Client: My nanobody covers a largely helical surface, with adjoining loops, on a UspA domain-containing protein from Actinomycetota.

The target sequence is: MMNRIFVAVDDSSPALAAATFAIRLVLEQPAELHFVTINEPGRDSDIILRYVSSLAADAGVAASVEKCDGDHPFDALLVAAQLWKADLIIMGRSDMRRPGQPYVGSQTEHLLEFTHLPVLVVPDPEKSPQ

The starting nanobody is: QVQLVESGGGSVQAGGSLRLSCAASGSTFNIGVMGWYRQAPGKQRELVAAIFKDGDPDYADFVKGRFTISRDNAKNTVYLQMNSLKPEDTAVYYCKAFKRSPDSPDIIYLYWGQGTQVTVSS

Folding the sequences together gives this model.
């Protein structure tokens, strides 16, 4: 049973869509919701977490938040998800790479390669039919 | 859609003051947070201040009480009062807004203004 949903967020459209998607899932089937962002210099980590928490609160959904620090931010996300005992990771699709040729360097590809948890990737709503 | 227009930039001497304005026009309903960011030459864009629709502000550590953000919801305008300006405050200042779509509430739009230059001479 999926009980603990870990959501990686930042100030991008797909990451924010991932947050709203996760809130909708919890409304359909109650679960613990945890929003996490990477704490980088010059980034608005606190603003992002406060904003997505307000979206959850407006929907009547309780959520916890966490900032991840570290030299290798996506490895820090994986460790945080494991320590929080997540059942599911939700994140936004950061970049589309063109198929037909291999691409390396995607942070999403790194996370997907090394996690044993289910991962739900939410596409950029600005590039989807509305 | 939303258009953000910054104004109030200019040149001042160190220790001086400027007031920036960012007016939002268009479909301004559901703008949840507005903020100011800055980018100095050769540096990455960084947060200066943000204000939520309830009027509660957030500031970057380097502000240290020198800047005040405020919001006039009736005019859909956010202000940044900058006092005790230093040469390191020289940058292009950008306005940013997060808006929840009225038609598709799962969609959050992000808008940026064009920027306004602030130059502080020693």
């Amino acid at each position: 049973m999926m009980n603990r949903i870990f959501v990686a967020v930042d100030d991008s459209s797909p990451a924010l869509a991932a947050a709203t998607f996760a809130i909708r899932l919890v409304l359909e089937q109650p679960a613990e919701l945890h929003f996490v962002t990477i704490n980088e210099p010059g980034r608005d980590s606190d603003i992002i977490l406060r904003y997505v928490s307000s979206l959850a609160a407006d929907a009547g959904v309780a959520a916890s938040v966490e900032k991840c620090d570290g030299d290798h931010p996506f490895d820090a996300l994986l460790v945080a998800a494991q320590l929080w005992k997540a059942d599911l990771i939700i994140m936004g699709r950061s970049d589309m790479r063109r198929p037909g040729q291999p691409y390396v360097g995607s942070q999403t590809e790194h996370l997907l390669e090394f996690t044993h948890l289910p991962v739900l990737v939410v596409p950029d709503p600005e590039k989807s039919p509305q | 859609q939303v258009q953000l227009v910054e104004s109030g930039g200019g040149s001042v001497q160190a220790g001086g003051s400027l007031r920036l304005s960012c007016a939002a026009s268009g479909s301004t309903f559901n703008i949840g947070v507005m903020g100011w960011y800055r980018q100095a030459p050769g540096k990455q864009r960084e947060l200066v201040a943000a204000i939520f629709k309830d009027g509660d502000p957030d500031y970057a550590d380097f502000v240290k009480g020198r800047f005040t953000i405020s919001r006039d919801n009736a005019k859909n305008t956010v202000y940044l009062q900058m006092n005790s300006l230093k040469p390191e405050d020289t940058a292009v200042y950008y306005c940013k807004a997060f808006k929840r779509s009225p038609d598709s509430p799962d969609i959050i739009y992000l808008y940026w203004g064009q920027g306004t230059q602030v130059t502080v001479s020693s």

Consultant: That surface offers nonpolar side chains, including L16, I47 and Y51, among charged ones such as D11, R24, D44 and R50. All structures and outcomes here are computed predictions, with no laboratory measurement behind them. Numbering is sequential along each chain and follows no antibody scheme. Each design is compared with the reference, the best so far, initially your starting nanobody.

Client: What does D106G do in CDR3?

Consultant: It gives a poorer predicted binder. Glycine keeps the backbone hydrogen bond to target T20, but loses the aspartate's packing there and its salt bridge with target R24. Gains elsewhere, including a salt bridge from binder D61 to target R43, apparently cannot compensate.

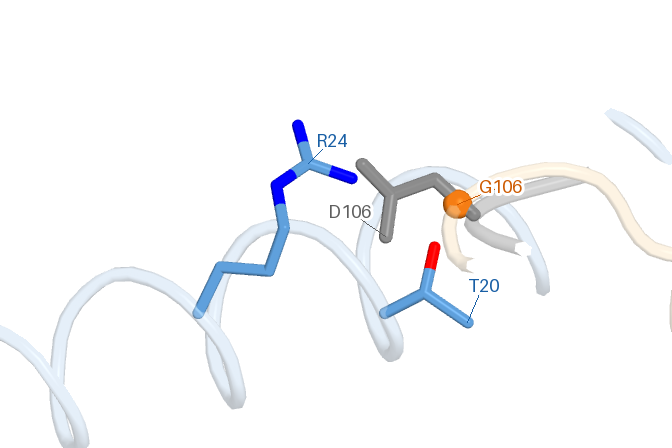
D106G beside target T20 and R24, with the old side chain gray, the new one orange and target residues blue. Each close-up shows one of several predicted models, with close polar atoms joined by dashes; only those that persist from model to model count as bonds in the text.

Client: And D56E, in CDR2?

Consultant: The modelled interface is about as good as before. The aspartate's packing and salt bridge with target R50 give way to a backbone hydrogen bond, suggesting that this ion pair is dispensable. The reference stays.

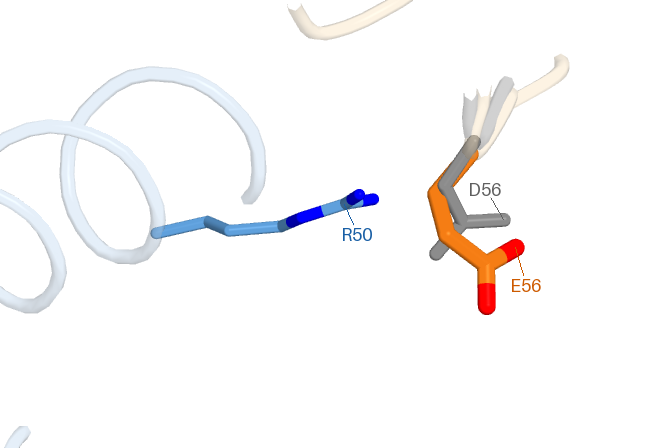
D56E with target R50.

Client: How does F52L fare in the same loop?

Consultant: The calculation is essentially indifferent, so it is not kept. Leucine meets target I47, R50 and Y51 just as phenylalanine does, so an aromatic ring seems optional. Elsewhere, new hydrogen bonds form while binder K96 loses its salt bridge with target D44.

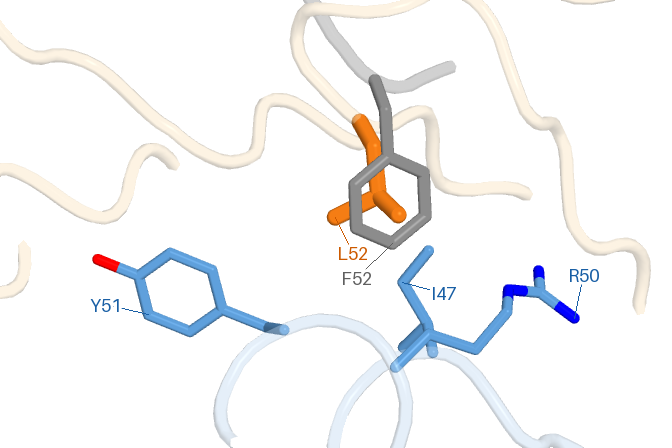
F52L with target I47, R50 and Y51.

Client: Suppose I combine D58F in CDR2 with D106S and L110P in CDR3.

Consultant: The modelled interface deteriorates sharply, leaving no reliable placement for the binder. In the reference, D58 pairs with target R50, D106 with R24, and L110 rests against D11, S12, S13 and L16. Proline might distort the loop, but no single substitution can be blamed.

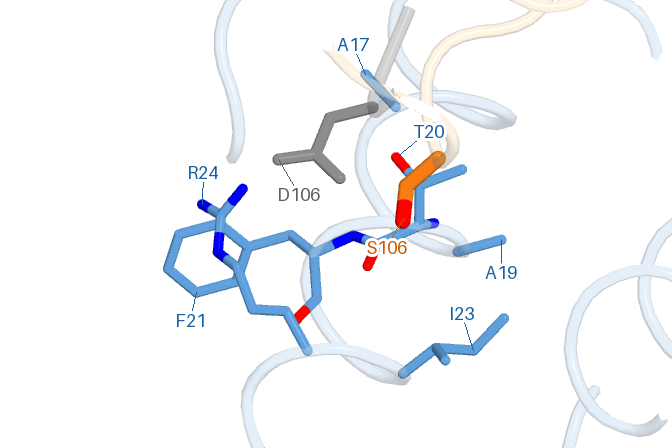
D106S, laid onto the reference pose, near target T20, F21 and R24.

Client: What about F52W with F98V and S104T in CDR3?

Consultant: That design is strongly disfavored, and its position on the target becomes uncertain. Binder F52 and F98 both lie against target Y51, whereas S104 has no steady contact. Enlarging one ring and removing the other may spoil the fit, though their effects cannot be separated.

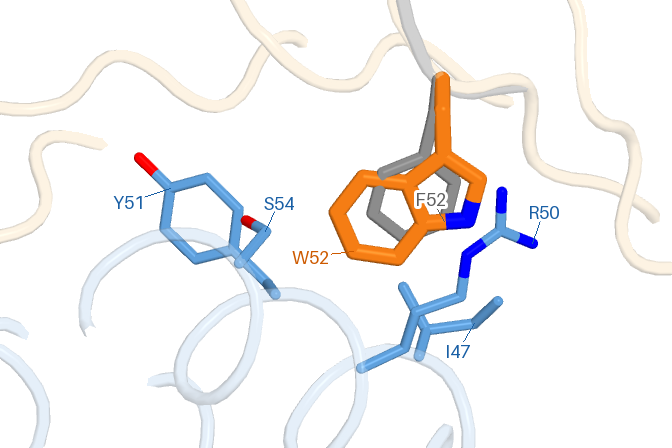
F52W, laid onto the reference pose, with target I47, R50 and Y51.

Client: What happens with V33A alone, in CDR1?

Consultant: It is a far poorer predicted binder, without a dependable docking arrangement. Valine sits against target Y51, and alanine is probably too short to support that ring.

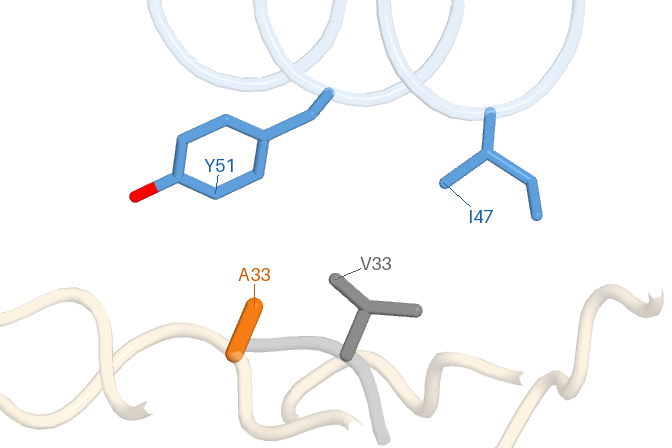
V33A with target I47 and Y51.

Client: And I108Y in CDR3?

Consultant: The calculation heavily disfavors it and cannot place the binder convincingly. Isoleucine nestles among target L16, T20 and Y51, a space that may not accommodate a long, flat ring with a polar tip.

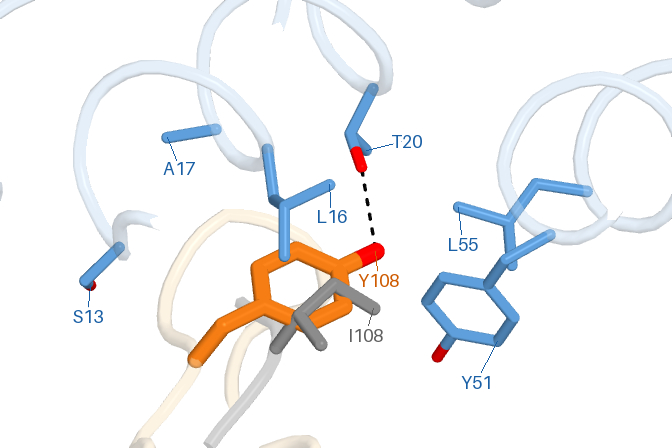
I108Y with target L16, T20, Y51 and L55.

Client: How do K96Y, F98M and Y109E work together in that loop?

Consultant: The modelled interface deteriorates severely, and no trustworthy complex emerges. The design gives up K96's salt bridges with target D11 and D44, and F98's ring against L16 and Y51. It also puts an acid where Y109 grazes target E126. Any of these could contribute.

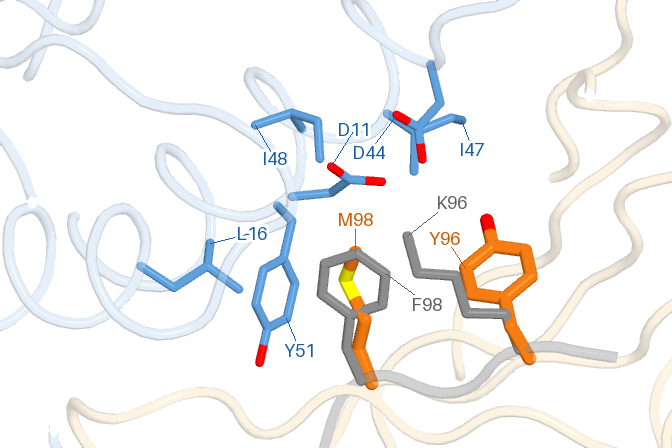
F98M and K96Y, laid onto the reference pose, with target D11, L16, D44 and Y51.

Client: What if CDR2 takes D54S, D56S and D58F?

Consultant: The result is a much poorer predicted binder, with its orientation unresolved. All these aspartates lie near target R50, and D56 and D58 form salt bridges with it. Stripping so much negative charge may hurt, as may the phenylalanine's bulk.

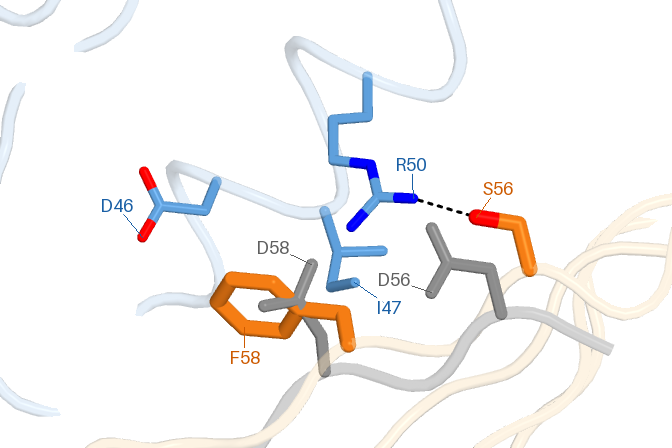
D58F and D56S with target D46, I47 and R50.

Client: Back in CDR1, what does V33I do?

Consultant: It is strongly disfavored, with no credible binding geometry. Isoleucine adds just one carbon to the valine touching target Y51. Since alanine also fares badly, I infer a tight size requirement.

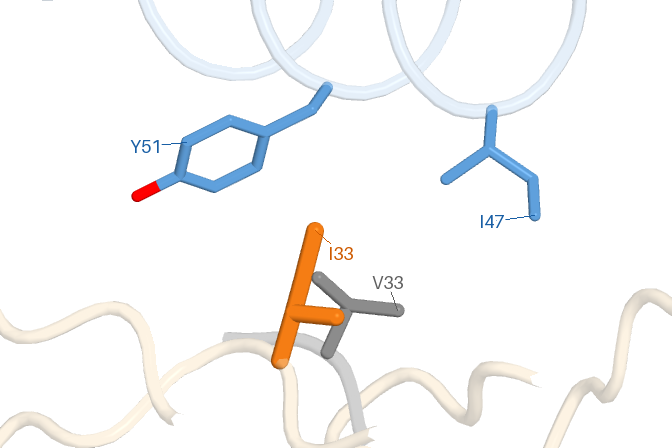
V33I with target I47 and Y51.

Client: And F52Y?

Consultant: The modelled interface deteriorates drastically, and the binder has no settled position. Tyrosine adds only a hydroxyl to the ring lying against target I47, R50 and Y51. That group may lack room or a partner, but the contacts do not establish why.

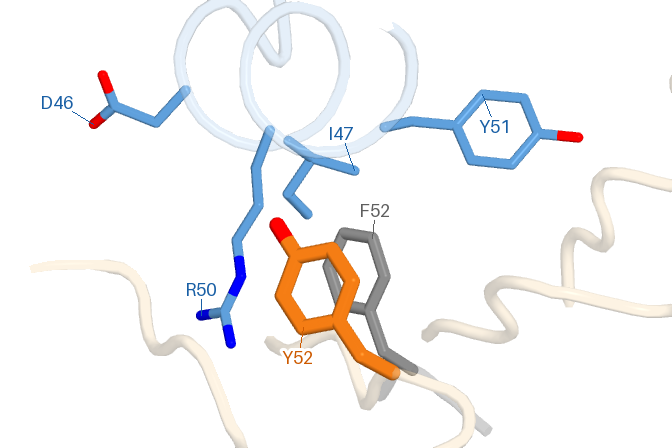
F52Y with target I47, R50 and Y51.

Client: What about G32A, D54A and I108G, one in each CDR?

Consultant: Together they make a far poorer predicted binder that cannot be placed with confidence. Binder G32 only brushes target Y51, and D54 only brushes R50. Losing I108's packing against L16, T20 and Y51 is a plausible cause, though it is not isolated here.

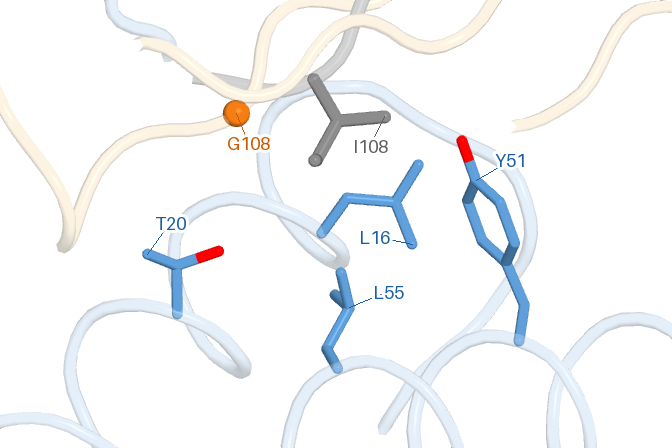
I108G with target L16, T20, Y51 and L55.

Client: How does F52V compare?

Consultant: The calculation disfavors it by a wide margin and finds no reliable complex. Leucine is tolerated here, so valine may simply be too short, or branch too near the backbone, to span target I47, R50 and Y51.

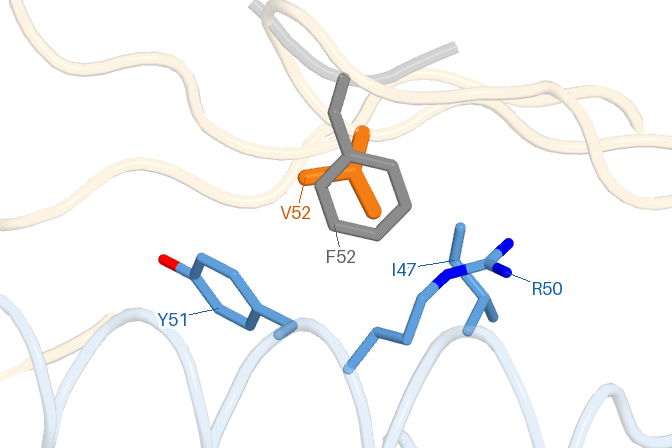
F52V with target I47, R50 and Y51.

Client: What comes of F98G, D106G and I107W in CDR3?

Consultant: The modelled interface deteriorates greatly, leaving the docking uncertain. The glycines remove the side chains that meet target L16, Y51, T20 and R24, while tryptophan adds bulk beside target P125. D106G is already disfavored alone, but each substitution's share is unknown.

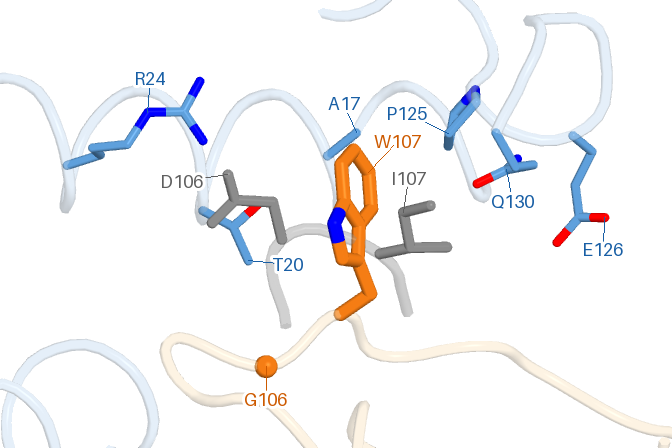
I107W and D106G, laid onto the reference pose, with target T20, R24 and P125.

Client: And F98W on its own?

Consultant: The modelled interface improves, and this design becomes the reference. Tryptophan keeps phenylalanine's contacts with target L16 and Y51 and extends to D11, I47 and I48, probably filling space the smaller ring leaves open. Binder I108 also reaches target L55, although binder D58 now sits close to the like-charged target D46.

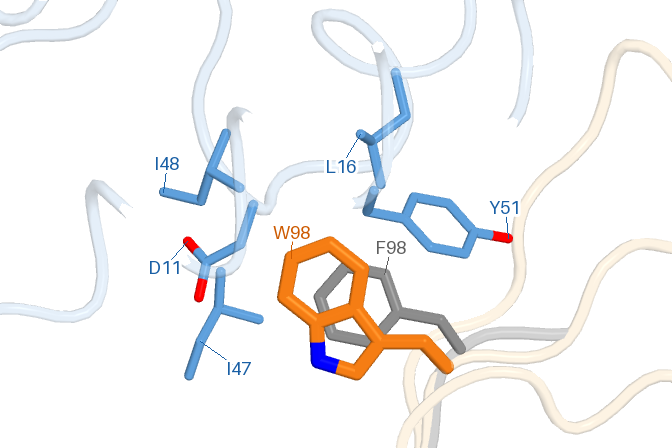
F98W with target D11, L16, I47, I48 and Y51.

Client: On that background, what do D56E, D103S and S104V do?

Consultant: The calculation favors them, so all three enter the reference. Unlike the serine it replaces, V104 leans against target R24, and binder P105 now meets T20 and F21. Position 103 has no steady contact either way. E56 only skims target R50, losing the salt bridge, and binder D106 loses its own with R24. Added packing may outweigh those ion pairs, but the credit belongs to the combination.

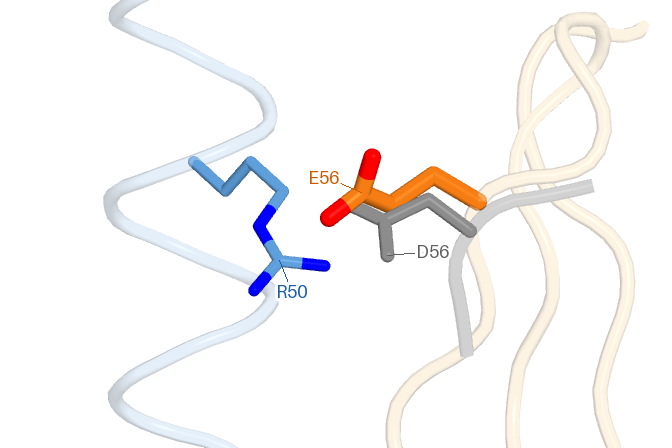
D56E with target R50.

Client: What about I108L next?

Consultant: It yields a far poorer predicted binder, with no dependable placement. I108 now fits among target L16, T20, Y51 and L55. Leucine has the same size but branches differently, so, taken with the tyrosine result, shape appears to matter as well as hydrophobicity.

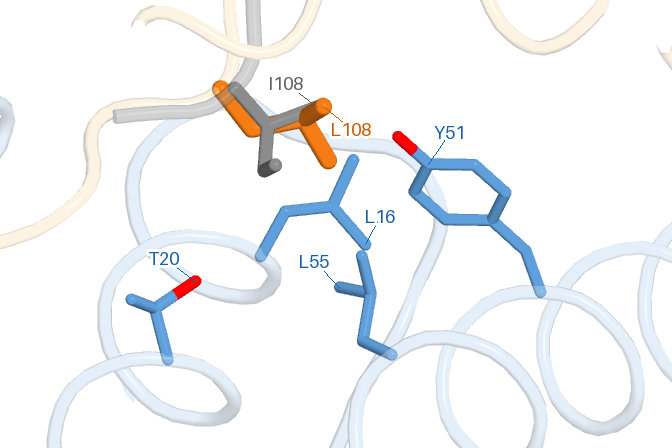
I108L with target L16, T20, Y51 and L55.

Client: And D58V in CDR2?

Consultant: This is a better predicted binder and becomes the reference. Valine gives up the salt bridge with target R50, but removes the charge near D46, keeps touching I47 and adds R43. Binder L47 also meets target R43 and E56 settles against R50, while binder Y37 loses its packing with D44. Relieved repulsion and added packing probably explain the gain.

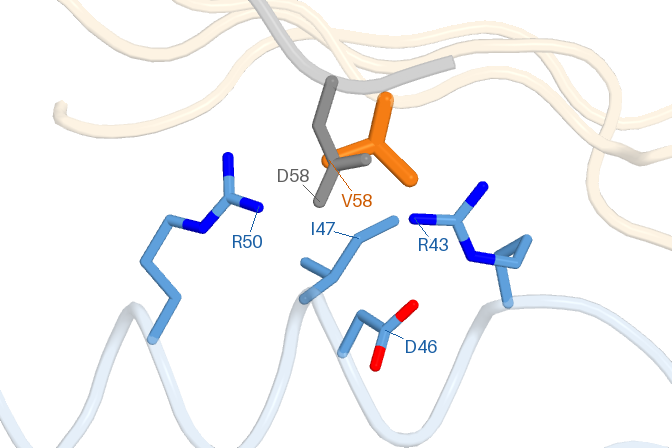
D58V with target R43, D46, I47 and R50.

Client: Which design is best overall?

Consultant: The one carrying D56E, D58V, F98W, D103S and S104V. It is a far better predicted binder than the starting nanobody, and its interface is modelled with confidence.

Its sequence is: QVQLVESGGGSVQAGGSLRLSCAASGSTFNIGVMGWYRQAPGKQRELVAAIFKDGEPVYADFVKGRFTISRDNAKNTVYLQMNSLKPEDTAVYYCKAWKRSPSVPDIIYLYWGQGTQVTVSS

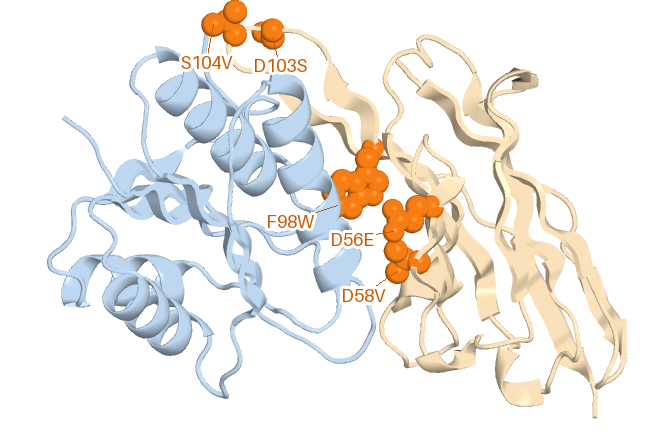
The final complex, with the target pale blue, the binder pale orange and side chains that differ from the start as orange spheres.

Client: So what does this target want from a binder?

Consultant: The predictions favor closely fitted nonpolar side chains around target L16, I47 and Y51. On the binder, that means tryptophan at 98, valine at 33, isoleucine at 108, and phenylalanine or leucine at 52. At the edges, they favor valine at 58, near target R43 and D46, and the combination that places valine at 104 against R24.

The favored design also retains binder K96 paired with target D11, D106 against T20, and L110 against S12 and L16, although of these only D106 is changed in isolation. The salt bridges to target R24 and R50 appear negotiable when packing grows in their place.

The predictions argue against glycine at 106, an acid beside target D46, and stripping several contacting side chains at once. They also warn against assuming that similar residues are interchangeable: V33I, F52Y and I108L all look conservative, yet each makes a far poorer predicted binder.